# A nanobody against the flagellar protein FliS

The target is the flagellar biosynthesis protein FliS from unclassified Paracoccaceae.

Target sequence: MKNKFAALHYKKTEKIDVPSSDDAQSILIKCYDELLKSIKSFQDNIVPNTDNLRKKSNSFSKALTIIYTLQSSIDFEKDLNIAKNLFQIYEFTRMALINEFKSCHVEKSLLAASALQEIRDTWRQIS

Starting nanobody, numbered sequentially along the chain: EVQLVESGGGLVQAGGSLRLSCAASGSISNFLALGWYRQAPGKQRVVVASIIDESIIKYSNSVKGRFTISRDNAKNTVYLQMNSLKPEDTAVYYCWLKRLGEPGYWGQGTQVTVSS

Predicted complex (target, then binder):
């Protein structure tokens, strides 16, 4: 079985500050923090102009990279119901960002961010 | 709405073992987080063991190596196996469950008392 957190660490090395601790829970929460920051930055820069085009593009790319890492790390053999729910949340987020990048209009990514924030807050509470 | 009922607490001598159970009135197979907290007299309620995501388990440093959290989704039950108990483990133990879009649910607590 592939080590989920080793994969998360390698996939995010250039874009996410990963803690050095053995605390797998802390690493996952940090990943969500970076994803939520990237989504926020993307949303704030949704209408492109000369000054913000790189910010929109960079935050979009970072968010997609984090989502890919999260989806790739799902273990469907451990708990299928939880794995399916997480995959669906990540896929909804991915599709929302892709559509909004094209349309230049914030829409479903607000719902995605709300769900991700509830998950992150829940995990932070029990840490 | 989910109700949680803890059981298995009691008085035990130092070095002994107890197994706590938390029976849920609803499914635990779709949790965001579940776990065990404890509250010693005059102290804040603190987490001792948790499961998040699919199977990421964390223990507080004070119980690591002695306590084991587990679950049986078919029975909607969470367990805490407590070995090598110490007097400082004396507390009320609570289970907690959170599902997406729902409030967190607390049990009523079960007393664990470890005598020296």
């Amino acid at each position: 079985m592939k080590n989920k957190f080793a994969a998360l660490h390698y996939k995010k090395t250039e874009k996410i500050d990963v803690p050095s601790s053995d605390d797998a829970q802390s690493i996952l929460i940090k990943c969500y923090d970076e994803l939520l920051k990237s989504i926020k930055s993307f949303q704030d820069n949704i209408v492109p102009n000369t000054d913000n085009l790189r910010k929109k593009s960079n935050s979009f790319s970072k968010a997609l990279t984090i989502i890919y890492t999260l989806q790739s790390s799902i273990d469907f053999e451990k708990d299928l119901n939880i794995a399916k729910n997480l995959f669906q949340i990540y896929e909804f987020t991915r599709m929302a960002l892709i559509n909004e990048f094209k349309s230049c209009h914030v829409e479903k990514s607000l719902l995605a961010a709300s769900a991700l924030q509830e998950i992150r807050d829940t995990w932070r509470q029990i840490s | 709405e989910v109700q949680l009922v803890e059981s298995g607490g009691g008085l035990v001598q130092a070095g002994g073992s107890l197994r706590l159970s938390c029976a849920a009135s609803g499914s635990i197979s779709n949790f965001l987080a579940l776990g065990w907290y404890r509250q010693a007299p005059g102290k804040q309620r603190v987490v001792v063991a948790s499961i998040i995501d699919e199977s990421i388990i964390k223990y507080s440093n004070s119980v690591k190596g002695r306590f084991t959290i587990s679950r049986d989704n078919a029975k909607n039950t969470v367990y805490l196996q407590m070995n090598s108990l110490k007097p400082e483990d004396t507390a009320v133990y609570y289970c907690w469950l959170k599902r997406l879009g729902e409030p967190g649910y607390w049990g009523q607590g079960t007393q664990v008392t470890v005598s020296s």

All structures here are computed rather than measured, and so are the effects, which come from comparing how predicted interfaces score.

## CDR1 beside target I82

The first trial makes the change F31Q in the binder's CDR1, where phenylalanine packs against target I82. The variant outperforms the starting design in silico. Glutamine only grazes I82, but binder S29 now forms backbone hydrogen bonds with target N81 and I82, and binder S55 bonds to target K78. Binder R71 and N73 give up their polar links to target D79. Removing the bulky ring may let the loop settle closer to the target backbone. F31Q is carried forward into the best design so far.

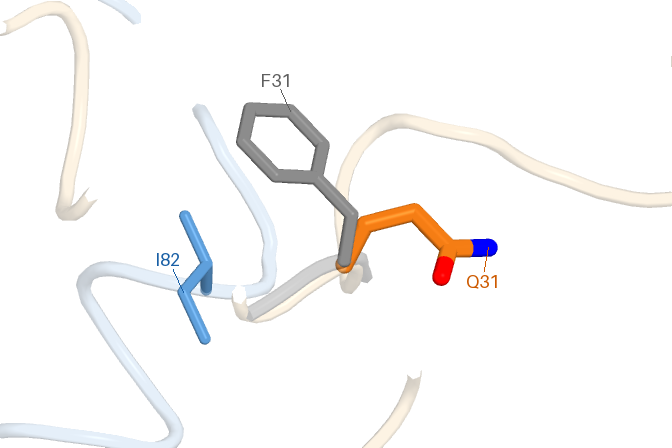
F31Q beside target I82, with the old side chain in gray, the new one in orange and target residues in blue. These views use one predicted model apiece and draw its polar contacts as dashes; only those that persist from model to model count as bonds in the text.

## CDR2 and its neighbors near target Q25 and I126

The next trial is S50Q, at a small CDR2 serine that rests against target I126. The result is a far poorer predicted binder. The model cannot place it on the target with confidence, so its contacts are unknown. One plausible reading is that glutamine needs more room than I126 leaves.

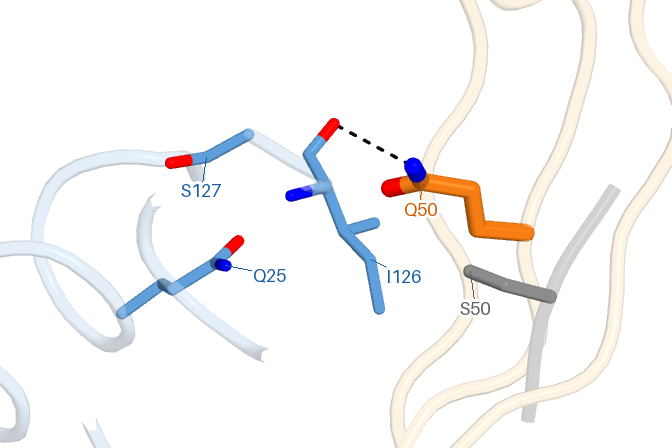
S50Q with target Q25, I126 and S127.

Further along CDR2, K58I replaces a lysine that lies against target Q25. This change is predicted to weaken binding greatly, and no reliable arrangement emerges. A branched hydrocarbon may be a poor substitute for a flexible, charged chain beside a polar residue.

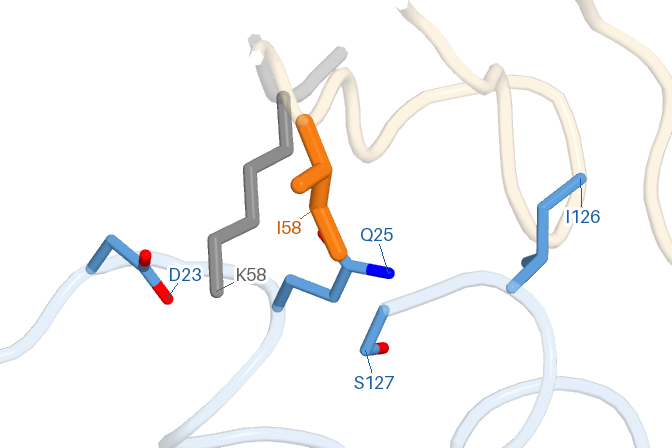
K58I, overlaid on the earlier pose, with target D23, Q25, I126 and S127.

K58L exchanges the same lysine, with its Q25 contact, for leucine. It too is far inferior by the score and lacks a dependable pose. Since the two isomers fare alike, losing lysine's charge or reach seems a likelier cause than the position of the branch.

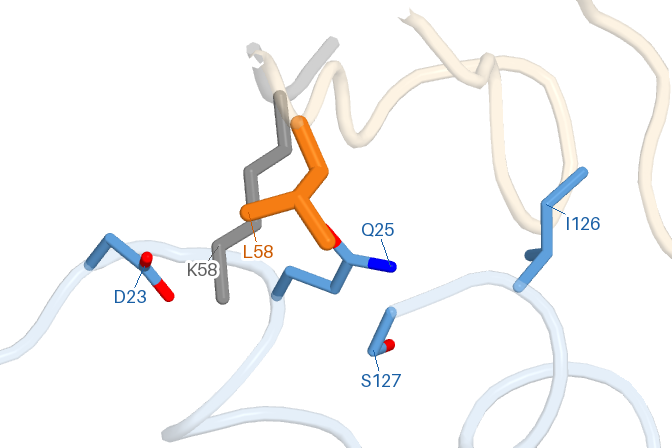
K58L, overlaid on the earlier pose, with target D23, Q25, I126 and S127.

S50W puts tryptophan in place of the serine touching target I126. The variant is expected to be a much weaker binder, and its placement is uncertain. With both a polar chain and an aromatic ring disfavored here, lack of space is the simplest inference.

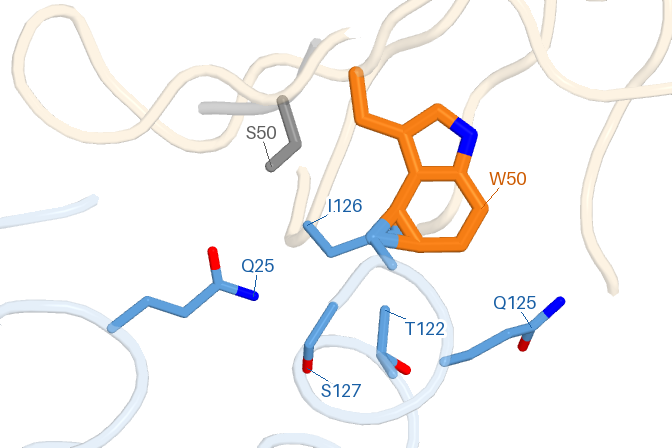
S50W with target Q25, T122, Q125, I126 and S127.

A combined trial makes L34F, S50L and L100S. Binder L34 in CDR1 just brushes target I126, S50 packs on it, and L100 in CDR3 lies against target I89 and E118. The combination underperforms badly in silico, without a trustworthy pose. Crowding at position 50 would fit the earlier trials, but the blame cannot be divided among these changes.

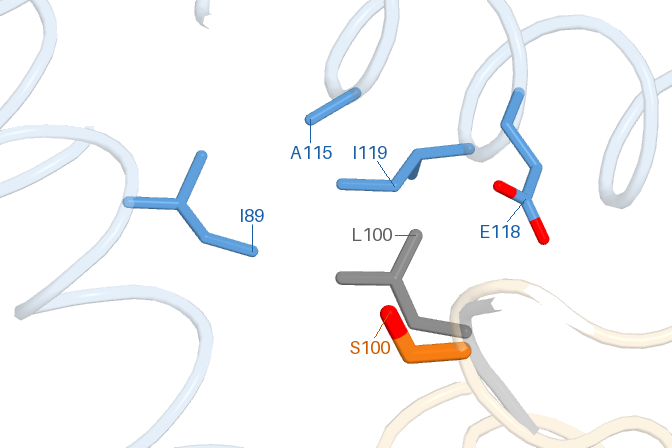
L100S, overlaid on the earlier pose, with target I89, A115, E118 and I119.

## CDR1 along target L80 and N81

S29L changes a binder serine that packs on target L80, hydrogen-bonds to N81 and pairs its backbone with N81 and I82. The variant is a much poorer predicted binder. Leucine keeps the backbone pairing and leans on N81, but the other bond to N81 and the L80 contact disappear. A small hydroxyl-bearing residue probably fits this close approach better.

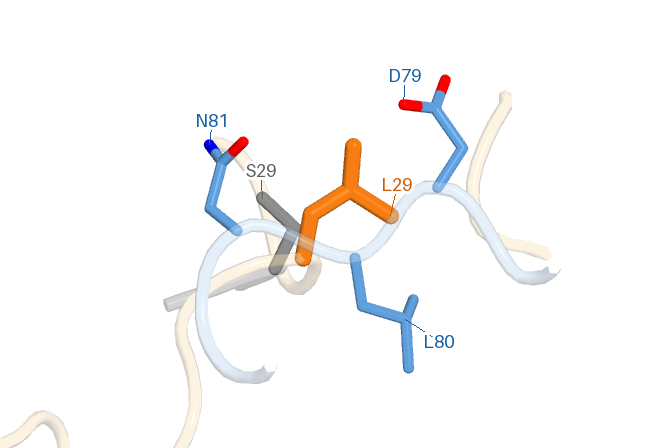
S29L with target D79, L80 and N81.

## CDR3 at target E118

The trial K98R alters a CDR3 lysine that forms a salt bridge with target E118 and packs on T122. Although the charge is preserved, the change is predicted to weaken binding sharply. The complex is too uncertain to show why, though arginine's broad, flat tip may not fit where lysine's amine does.

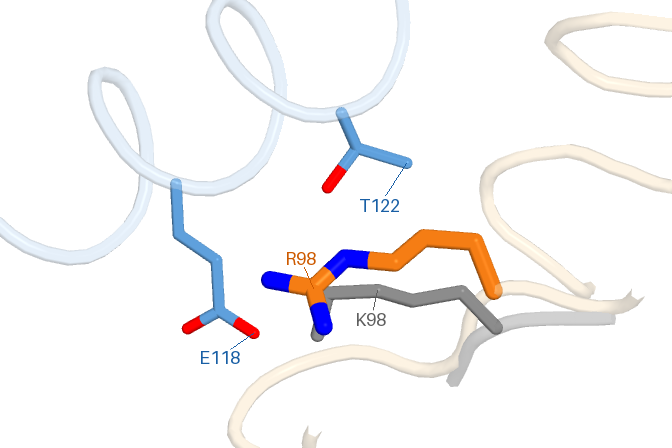
K98R, overlaid on the earlier pose, with target E118 and T122.

## CDR1 and CDR2 around target W123 and I126

S50R, D53F and E54R are tried together in CDR2. Binder S50 touches target I126, while D53 packs on target M1, L28 and W123 and forms a salt bridge with K4. Binder E54 contacts target I74, D75 and A83, with a hydrogen bond to the D75 backbone. By the score, this variant is far inferior, and the model finds no convincing way to dock it. Every replacement is larger, so crowding is possible, but none is tested alone.

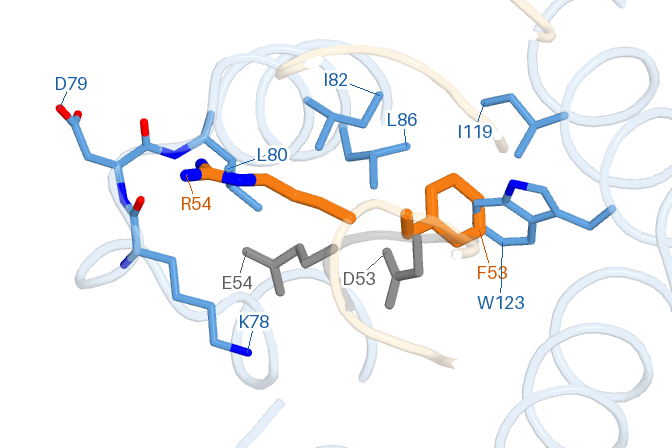
D53F and E54R, overlaid on the earlier pose, with target K78, D79, L80, I82, L86, I119 and W123.

Another trial combines N30S, L34P and S50P. Binder N30 lightly touches target N81, I82 and N85, while L34 grazes target I126 and S50 rests on it. A much weaker binder is expected, and its position on the target is unresolved. Proline cannot donate a backbone hydrogen bond, so these substitutions may distort the strands supporting the loops.

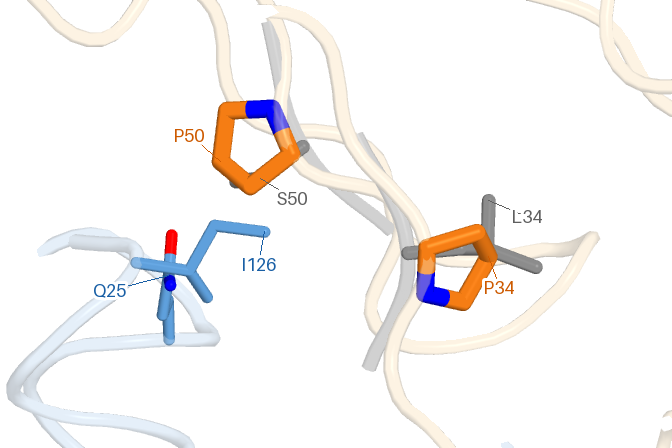
S50P and L34P, overlaid on the earlier pose, with target Q25 and I126.

S29L returns alongside I52T and D53G. Binder S29 holds the target's L80 to I82 stretch, I52 packs on target Q25 and W123, and D53 meets target M1, K4, L28 and W123. This variant underperforms the best design so far in silico. All the new residues make only glancing contacts. Binder Y37 leaves target I126 and E54 loses its hold on target I74 and the D75 backbone, while binder N30 gains links to target D79, N81 and N85. The setback is smaller than with S29L alone, perhaps because the binder shifts to a different fit.

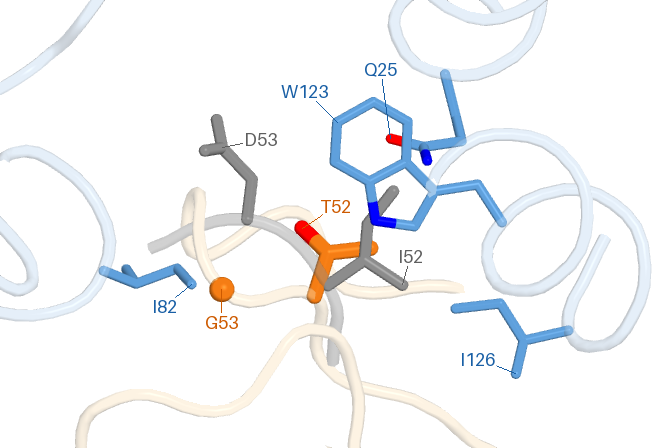
D53G and I52T, with the old binder overlaid on the new pose, near target Q25, I82, W123 and I126.

L34D introduces an acid at the leucine that scarcely reaches target I126. It proves a far poorer predicted binder. Aspartate makes no stable contact with the target, and binder S29 loses its hydrogen bonds to N81 and I82, though binder I52 and E54 pick up contacts with target I126 and K78. Position 34 usually points into a nanobody's core, so a charge here may unsettle CDR1 from beneath.

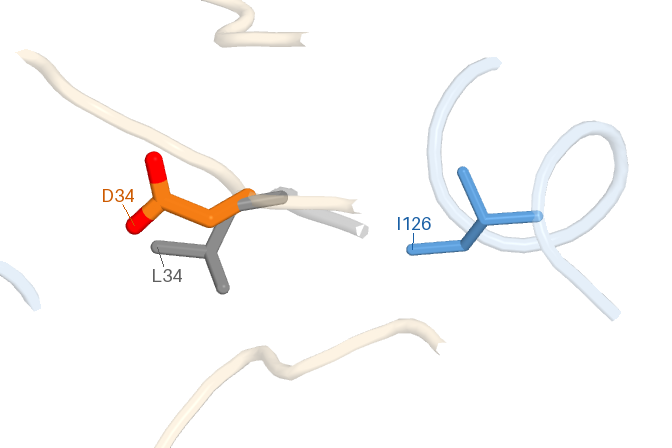
L34D near target I126.

## CDR3 against target T122 to I126

W96N replaces the CDR3 tryptophan that spreads across target T122, Q125 and I126. The variant is far inferior by the score and yields no credible pose. A short, polar asparagine presumably cannot cover the stretch of helix that the ring does.

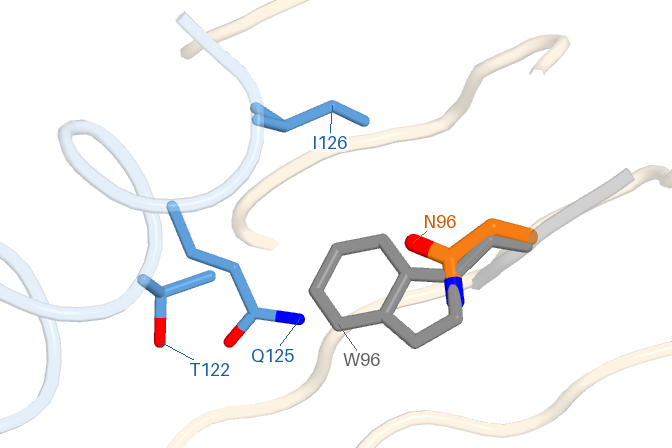
W96N, overlaid on the earlier pose, with target T122, Q125 and I126.

## The surface around target D75 and I82

N30I, L34Y and E54Q form the next trial. Binder N30 skims target N81, I82 and N85, L34 skims I126, and E54 sits against target I74, D75 and A83. Together the changes are predicted to weaken binding severely. I30 packs on target N85 and I89, Q54 moves to K78, and Y34 has no lasting contact. Binder S29 loses its hydrogen bonds, while R71 and N73 return to target D79. The resemblance to L34D suggests a disturbed CDR1, although no single change is isolated.

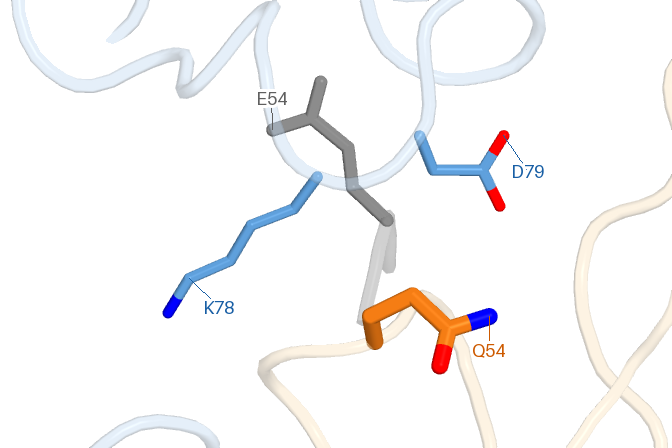
E54Q, with the old binder overlaid on the new pose, near target K78 and D79.

The following trial makes L32I, D53N and E54I. Binder L32 packs on target I119 and T122, with a backbone hydrogen bond to W123. Binder D53 touches target M1, L28 and W123 and pairs with K4, and E54 lies by target I74, D75 and A83. The variant is expected to be a stronger binder than the best design so far.

I32 preserves the leucine's contacts, and N53 keeps L28 and W123 while releasing M1 and K4. I54 packs against target D75, K78, I82, A83 and L86. Binder S29 trades its bonds with N81 and I82 for a backbone bond to N85, Q31 settles on I82, and K58 reaches target D22. Isoleucine plausibly suits the hydrophobic I82, A83 and L86 patch and removes an acid from beside D75, but the credit belongs to the set. All three changes are carried forward.

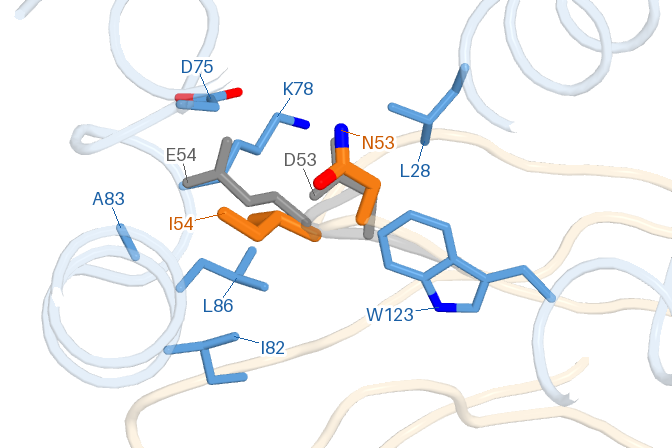
E54I and D53N with target L28, D75, K78, I82, A83, L86 and W123.

## CDR3 between target I89 and I119

L100F enlarges the CDR3 leucine that now packs on target I89, A115, E118 and I119. The variant underperforms in silico. Phenylalanine retains these contacts except I89. Elsewhere, binder S29 loses its bond to N85 and Q31 its packing on I82, while binder N30, I52 and S55 gain contacts with target N85, L28 and D75, respectively. The rigid ring may fit this site less snugly and nudge the whole binder.

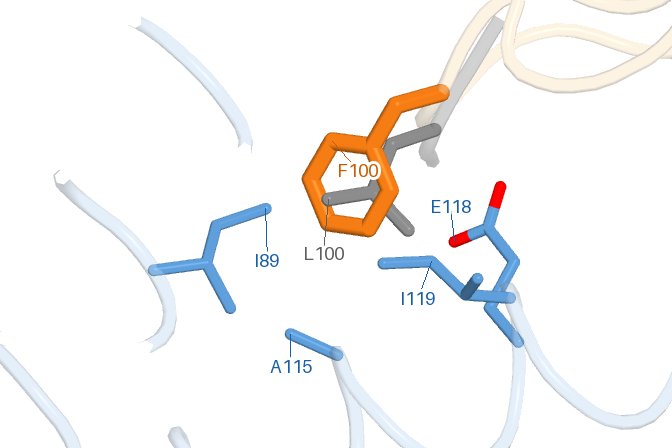
L100F with target I89, A115, E118 and I119.

## The interface as a whole

The best design overall carries F31Q, L32I, D53N and E54I. It is a far better predicted binder than the starting nanobody, and its interface is modelled with confidence.

Final sequence: EVQLVESGGGLVQAGGSLRLSCAASGSISNQIALGWYRQAPGKQRVVVASIINISIIKYSNSVKGRFTISRDNAKNTVYLQMNSLKPEDTAVYYCWLKRLGEPGYWGQGTQVTVSS

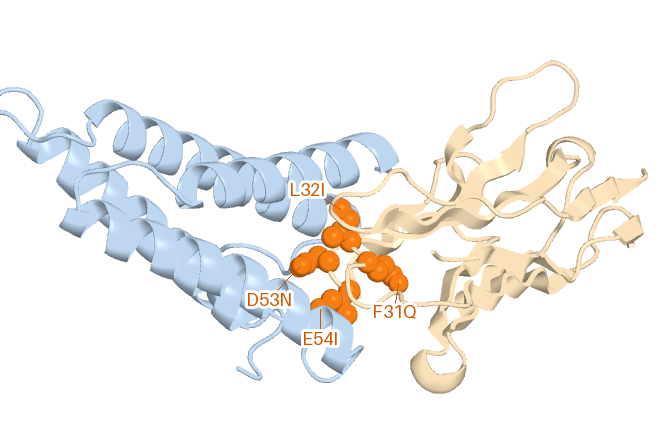
The final complex, with the target in pale blue, the binder in pale orange and side chains that differ from the start as orange spheres.

The predictions favor close coverage of the target helix from E118 to I126. Binder W96 supplies a broad ring against T122 and I126, and binder A33, Y37, V47 and a small S50 surround I126. Aliphatic side chains suit binder positions 32 and 100, near target I119, and position 52, against Q25 and W123. Lysine is preferred at 98, paired with target E118, and at 58, near the acidic D22.

Around target I82, the models favor a small polar residue at binder position 29 and glutamine over phenylalanine at 31. They also favor a hydrophobic I54 with a neutral N53, though these are tested only together with I32.

The predictions argue against adding bulk at 29, 50 or 100, shrinking W96, and putting a branched hydrocarbon at 58 or arginine at 98. They also favor leaving L34 in place: it hardly meets the target, yet every variant that replaces it is expected to bind much more weakly.